# A Nanobody Against a Burkholderiales DUF3135 Protein

The target, a DUF3135 domain-containing protein from Burkholderiales: MLTGLYARWTGQKPDPERMAYRLEDIRLAMLDMLGEEGARQHPQVARRIRFGGDAQALWYARADLMAALANASGERSARERTESLSVLFDGMLPKGLMSRPTTLRS

The starting nanobody: QVQLVESGGGLVQPGGSLRLSCAASGFTISYAIMTWVRQAPGKGPEWIAVIFFSGRTYRTDSTKGRFTISRDNAKNTLYLQMTSLKPEDTALYYCAKFTSWDTPDGYRGPGTQVTVSS

In silico complex, binder last:
Amino acid sequence: MLTGLYARWTGQKPDPERMAYRLEDIRLAMLDMLGEEGARQHPQVARRIRFGGDAQALWYARADLMAALANASGERSARERTESLSVLFDGMLPKGLMSRPTTLRS
Amino acid sequence: QVQLVESGGGLVQPGGSLRLSCAASGFTISYAIMTWVRQAPGKGPEWIAVIFFSGRTYRTDSTKGRFTISRDNAKNTLYLQMTSLKPEDTALYYCAKFTSWDTPDGYRGPGTQVTVSS
Repeated sequence: MLTGLYARWTGQKPDPERMAYRLEDIRLAMLDMLGEEGARQHPQVARRIRFGGDAQALWYARADLMAALANASGERSARERTESLSVLFDGMLPKGLMSRPTTLRS
Repeated sequence: QVQLVESGGGLVQPGGSLRLSCAASGFTISYAIMTWVRQAPGKGPEWIAVIFFSGRTYRTDSTKGRFTISRDNAKNTLYLQMTSLKPEDTALYYCAKFTSWDTPDGYRGPGTQVTVSS
């Protein structure tokens, strides 16, 4: 039931198309979390999120996002917010990738 | 310790309006993706709207733009503004904190009943 609702509110149909729409929802969530001020202060982070080509690329960009948020609001708040983001990646990555933090250098 | 408590439901005439509230405690709603869901008797749950971290929203087409999700971060409260209510909108309405694409429910409240009847 609720799985069908998720597909509907994302505009999704079968699972392969649902994954493509989920990727765009993740990108939007990460850009929303960074915000206009964050994107202005960290344009390379914003570009990495905008140009990430798949879920793994966006997963790696989480470290850059967390660093940007820590600059604006402190490390504890940044960690809490980026951890809330991880639920969006559930089912989008190879098994095991989410249990090992991945960091990309800017 | 996460709690969600809905209010504002009741009996309303067709064409009427209601504003539902969802008071959140134990977490900051702007750090979560929040939803409104409804469930009519004998039917499965139907999501209505979602609000993201920045305040950007999406809503189901089935309500044809009559329902608007919003929030007040200072009060840690989520809202659903309902207009042009129809008997088909009769349901238990509850808010939920999104936890997973595959989980039917996240953390949710007990709901508030909306009954649209002449």

The site was largely helical. In the starting complex, the binder's CDR1 loop lay along target S77, R81 and S84, while CDR2 met target L28, A29, D32 and M33. CDR3 reached target R22, V87 and L88, and the binder's framework residue W47 covered target L5 and W9. Numbering is sequential along each chain and follows no antibody scheme.

All structures and outcomes here came from computation, so the verdicts reflect predicted interface quality rather than measured affinity. Each candidate was made from, and compared with, the best design up to that point, called the parent.

## CDR2 and CDR3 across the target helices

The first candidate, F52L, was computed to be strongly favorable and became the parent. Phenylalanine had rested on target A29, whereas leucine lay against target D32 in a shifted pose. Binder V50, F53 and P104 gained contacts with target L2, S84 and W9, respectively. The smaller, still hydrophobic side chain may have let the surrounding surface settle more closely.

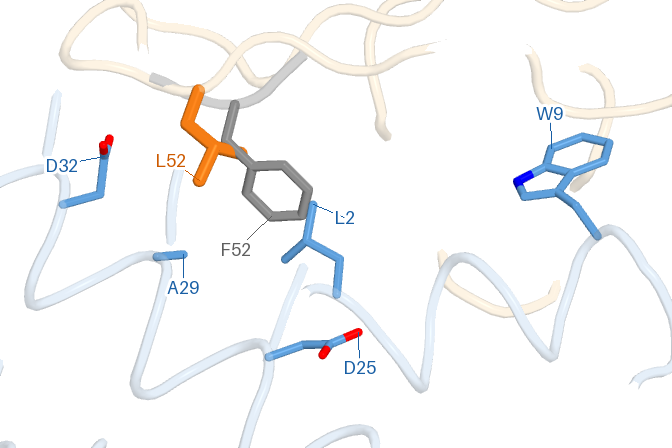
F52L near target A29 and D32, with the old side chain in gray, the new one in orange and target residues in blue. Only one of the repeated predictions is pictured each time, with dashes for its possible hydrogen bonds; the description keeps to bonds found in a majority of the models.

Together, F98L, T99H and Y107I were computed to be strongly unfavorable. Binder L98 kept target L5 and L88 but exchanged V87 for W9. Position 99 still only grazed target V87, and position 107 had no lasting partner. The salt bridge from binder D102 to target R22 also disappeared, although these differences singled out none of the changes as the cause.

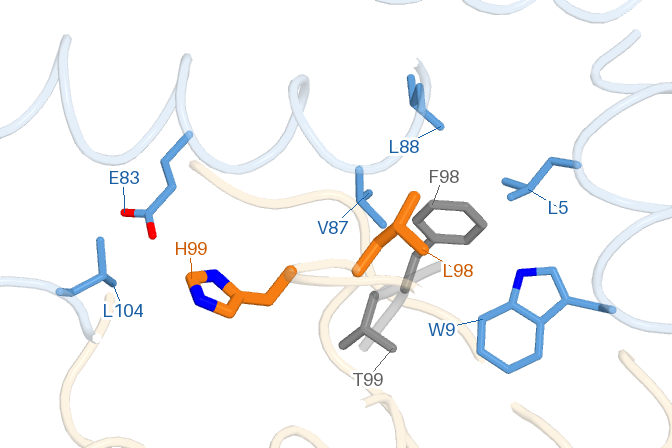
F98L and T99H among target L5, W9, V87 and L88.

A32Y, S54G and R56K were computed to be favorable and were carried forward. Binder Y32 reached target S84, where alanine had made no stable contact. G54 gave up serine's side-chain hydrogen bond to target D32 but kept the backbone one, and the backbone of K56 now bonded to D32 too. Binder Y58 lost target L28. Glycine's flexibility may have helped the loop curl around the aspartate, but its contribution was not isolated.

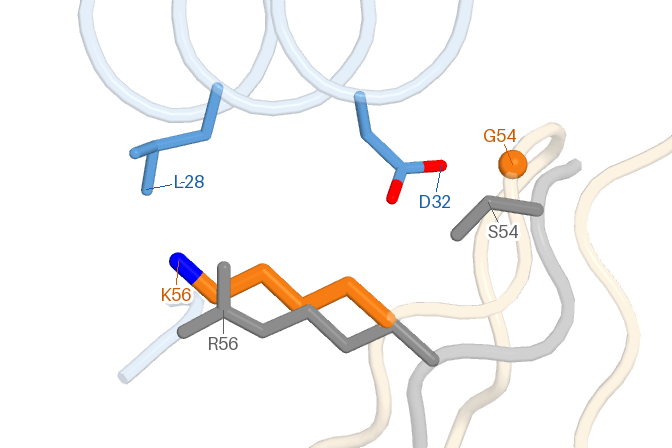
S54G and R56K beside target L28 and D32.

The candidate bearing F53L, S100N and D102G was computed to be strongly unfavorable. It could not be placed reliably on the target. In the parent, binder F53 had nestled among target A29, M33, S84 and L85, whereas S100 had no steady partner and D102 only brushed target R8 and R22. Loss of the aromatic ring was a plausible, unproven cause.

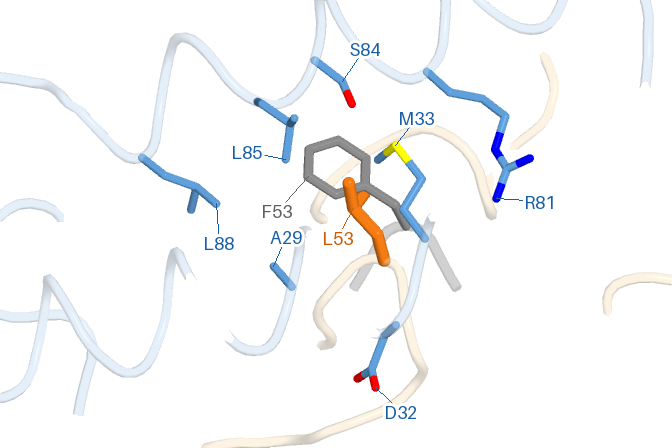
F53L with target A29, M33, S84 and L85.

On its own, S100E was computed to be strongly unfavorable. No dependable pose emerged, and since serine had made no consistent target contact, lost interactions did not explain the result. The added negative charge might have been repelled by nearby target D90, or might have disturbed the shape of CDR3.

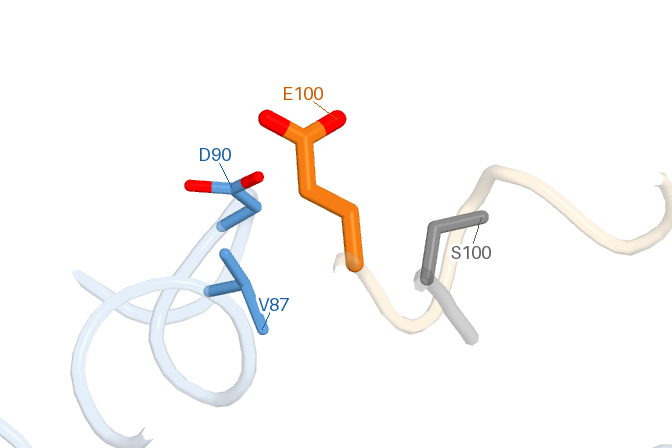
S100E laid onto the parent's pose, near target V87 and D90.

## CDR1 and CDR2 around target E80 and D32

Y31N, K56T and Y58K were computed to be favorable, giving a new parent. Binder Y31 had leaned on target S77, E80 and R81. Asparagine stayed against E80 and R81 and kept the backbone bond to S84, while adding hydrogen bonds to S77 and E80. Binder T28 and Y32 gained bonds to target E80 and E83, respectively. In CDR2, T56 added a side-chain bond to target D32, and K58 kept target L2 but not M1. Short hydrogen-bond donors appeared to suit both acidic patches.

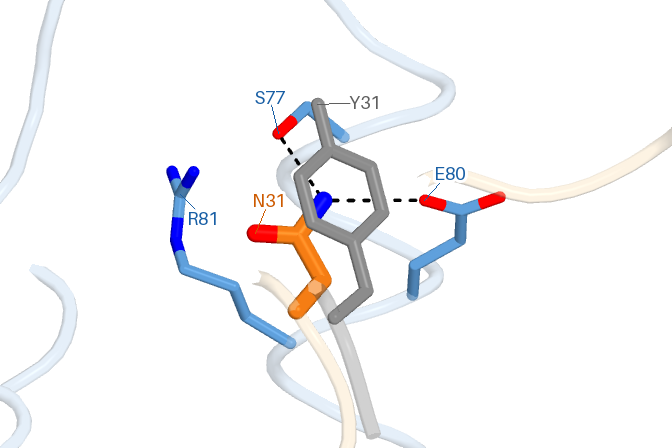
Y31N beside target S77, E80 and R81.

The combination of Y32F, I33L and F53K was computed to be strongly unfavorable, and its placement was uncertain. It removed the hydroxyl with which binder Y32 could bond to target E83, reshaped the side chain resting on target L88, and put a charge where F53 had met target A29 and M33. Burying lysine there would probably be costly, though the changes were not separated.

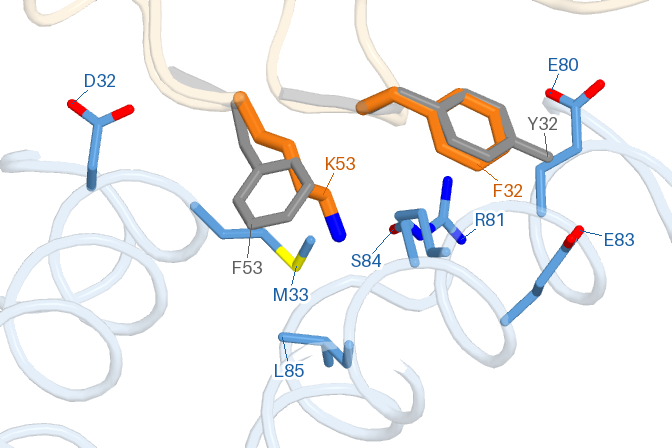
F53K and Y32F laid onto the parent's pose, near target M33, E83 and S84.

The single change F53W was computed to be unfavorable. Tryptophan kept phenylalanine's contacts, extended to target L85 and L88, and formed a hydrogen bond to target S84. Its binder neighbor L52, however, lost target L28. The larger ring may have gained its reach at the expense of the fit of the loop as a whole.

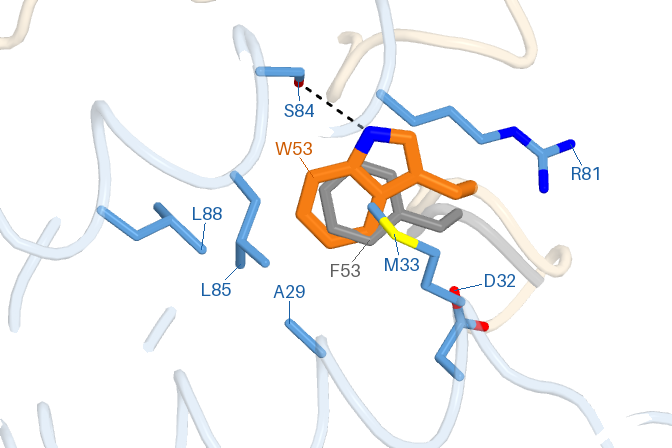
F53W among target A29, M33, S84, L85 and L88.

When Y32K, K58I and P104F were combined, the result was computed to be strongly unfavorable. Binder K32 lacked tyrosine's bond to target E83 and only skimmed E80 and S84. Position 58 moved from target L2 to D25, and F104 engaged target L5, W9 and the backbone of A7. The shifted pose brought in new framework contacts, but binder T28, W47 and F53 lost interactions with target E80, Y6 and A29, respectively. The gains near the target's N-terminus apparently did not compensate.

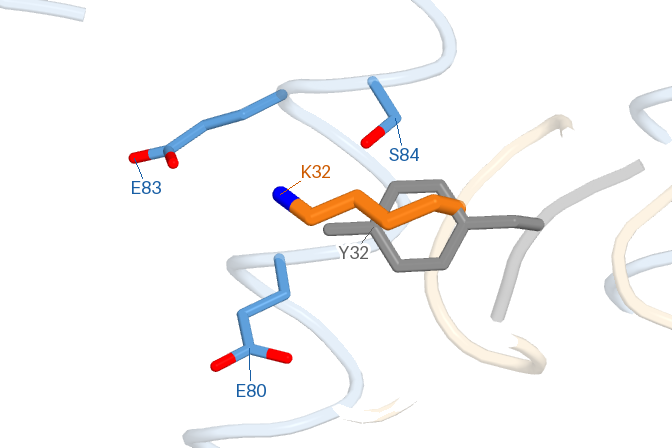
Y32K beside target E80, E83 and S84.

T28S, N31P and V50I were computed to be unfavorable as a group. Binder S28 no longer bonded to target E80. Proline preserved the packing at position 31 and the backbone bond to target S84, but had no side-chain amide for S77 and E80. Binder Y32 also lost its bond to target E83, and I50 traded target L2 for a glancing contact with L5. Erosion of the polar CDR1 network was a likely contributor.

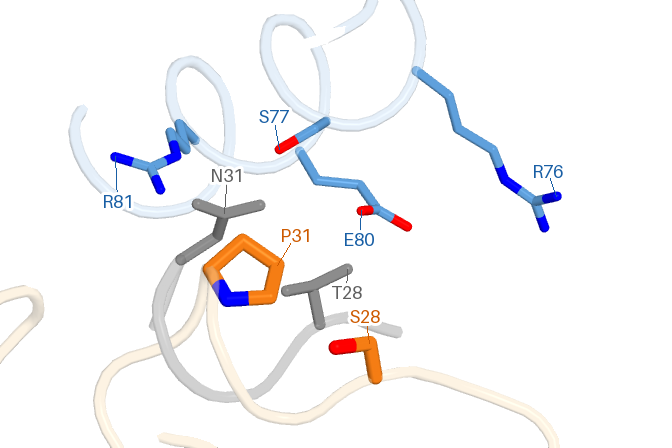
N31P and T28S along target R76, S77, E80 and R81.

## CDR3 and the neighboring aromatic residues

For G26W, F98L and W101D, the net effect was computed to be about neutral, and the parent was kept. Position 26 remained peripheral. Binder W101 had contacted target L5, R22 and L88, whereas aspartate scarcely reached target E83. The pose shifted, with binder L98 adding target W9 and the backbones of L98 and I33 bonding to target S84, while binder N31 and G55 lost backbone bonds. A different arrangement seemed to offset the losses.

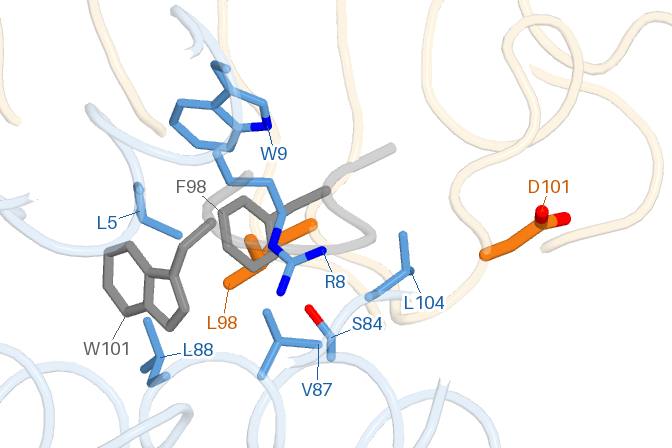
F98L and W101D among target L5, W9, S84, V87 and L88.

A candidate with Y32G, F53L and D102G was computed to be strongly unfavorable. Binder G32 retained only a faint contact with target S84. L53 kept target M33 and S84 and gained R81, but lost A29 and the backbone bond to D32. G102 could not form the salt bridge to target R22, and binder T28 lost its backbone bond to target E80. With every CDR affected, the penalty could not be assigned to one change.

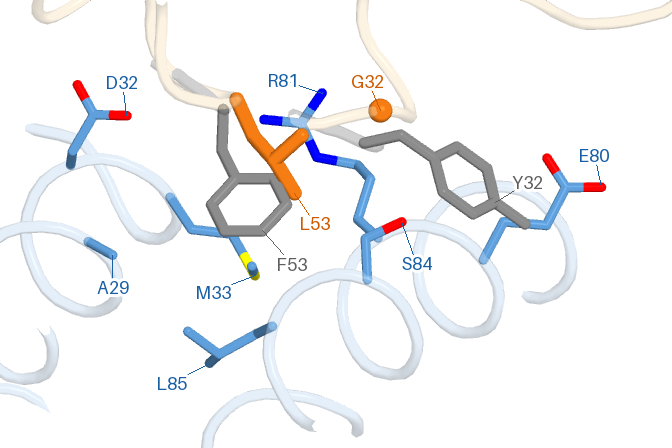
F53L and Y32G near target A29, M33, E80 and S84.

## The CDR2 turn and the CDR1 edge

The changes T28N, T56N and R59M were computed to be unfavorable. Binder N28 hardly met target E80, to which threonine had been hydrogen-bonded. N56 still offered target D32 a side-chain bond, but the backbone bonds from binder positions 55 and 56 were gone. Position 59 had no stable contact either way. Threonine's compact, branched shape may have mattered as well as its polarity.

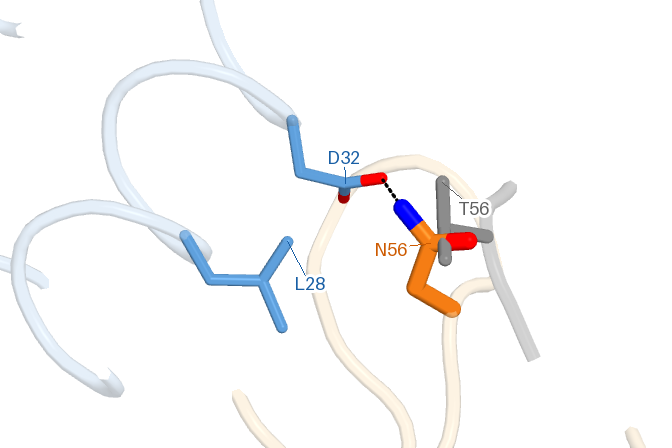
T56N beside target L28 and D32.

Y32G, T99F and D105E were computed to make little difference and were not adopted. Glycine surrendered tyrosine's contacts with target E80 and E83, while binder positions 99 and 105 stayed at the fringes of target V87 and W9. Binder N31 gained a bond to the backbone of target S77, and L52 reached target L2. The tyrosine thus appeared dispensable in this setting.

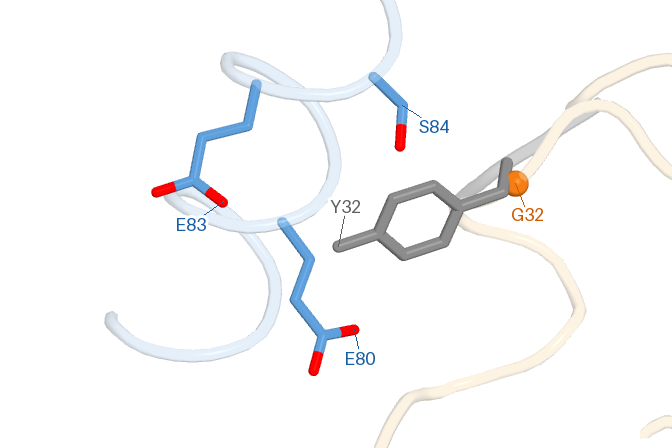
Y32G with target E80, E83 and S84.

With N31Q, G55H and P104W, the outcome was computed to be roughly neutral, leaving the parent in place. Binder Q31 lost the side-chain bonds to target S77 and E80 but kept the backbone bond to S84. H55 preserved the backbone bond to target D32, so that bond did not require glycine. Closer contact between binder W104 and target W9, with new packing by binder L52 and T56, may have balanced the polar losses.

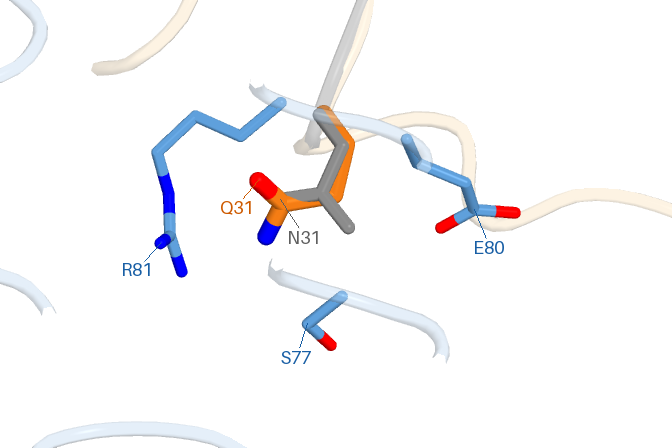
N31Q near target S77, E80 and R81.

The set N31F, F53D and G55K was computed to be strongly unfavorable. No trustworthy complex was predicted, so only the parent's contacts offered clues. Binder F31 could not reproduce asparagine's side-chain hydrogen bonds. D53 replaced a ring that had lain on target A29 and M33 with a carboxylate, probably a poor match for a nonpolar patch adjoining target D32.

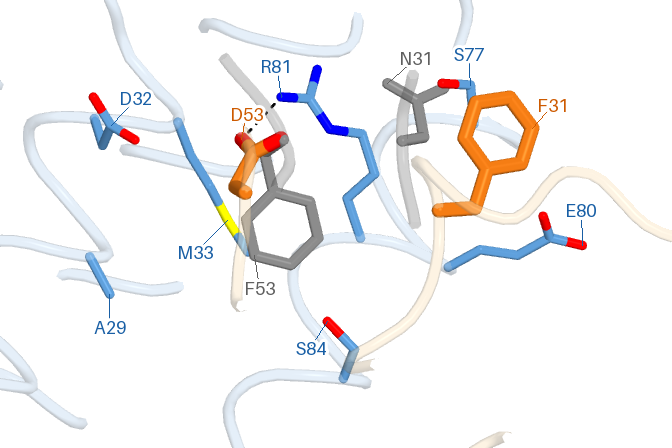
N31F and F53D with target A29, D32, M33, S77 and E80.

Introduced together, N31D, V50N and L52S were computed to be strongly unfavorable. Binder D31 formed a salt bridge with target R81 but also sat close to the like charge of E80, to which binder T28 lost its backbone bond. The polar N50 and S52 gave up packing against target L2 and L28, respectively. Repulsion, lost hydrophobic contact or both may have outweighed the new ion pair.

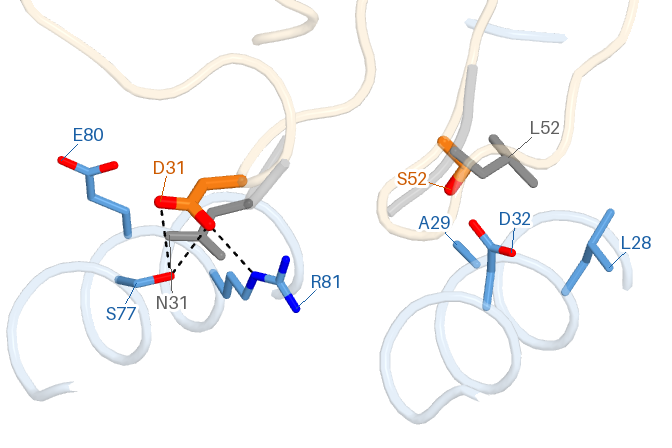
N31D and L52S near target L28, D32, E80 and R81.

L52G, G55A and T99F were computed to be unfavorable. Leucine had lain against target L28 and D32, whereas binder G52 made only slight contact with D32. A55 lacked the backbone bond to that aspartate, and position 99 remained marginal at target V87. A looser CDR2 turn seemed the likeliest explanation. Since histidine had kept the bond at position 55, alanine's size alone was unlikely to account for its loss.

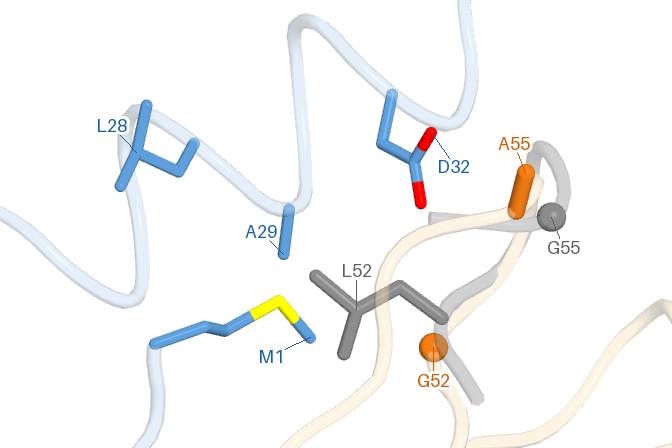
L52G and G55A beside target L28, A29 and D32.

## The interface as a whole

The best design carried Y31N, A32Y, F52L, S54G, R56T (by way of lysine) and Y58K. Relative to the start it was computed to be strongly favorable, and its interface was predicted with confidence.

Its sequence: QVQLVESGGGLVQPGGSLRLSCAASGFTISNYIMTWVRQAPGKGPEWIAVILFGGTTKRTDSTKGRFTISRDNAKNTLYLQMTSLKPEDTALYYCAKFTSWDTPDGYRGPGTQVTVSS

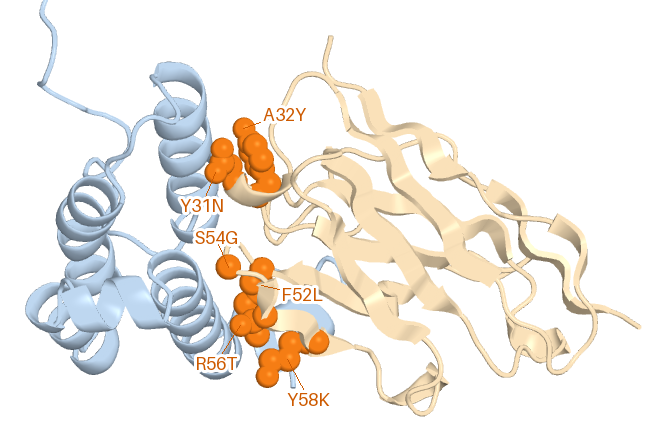
The whole final complex, with the target in pale blue, the binder in pale orange and side chains that differ from the start as orange spheres.

The predictions favored a CDR2 turn that offered target D32 backbone hydrogen bonds from positions 53 to 56, supplemented by the hydroxyl of T56. Beside it they favored hydrophobic side chains of the appropriate size: leucine at binder position 52, and phenylalanine at 53 against target A29 and M33. In CDR1, short, neutral polar residues, T28 and N31, suited target S77 and E80.

Binder I33, F98 and W101 covered the target surface formed by L5, V87 and L88. Framework residues V37 and W47 met target W9, and binder D102 paired with target R22. Binder Y32, F98 and W101 could be replaced at little predicted cost in certain combinations, where other contacts rearranged.

The changes to avoid on the clearest evidence were F53W and S100E, each tested alone. Combined changes also argued, less directly, against a smaller or charged residue at binder position 53, serine or glycine at 52, and an acid at 31 next to target E80.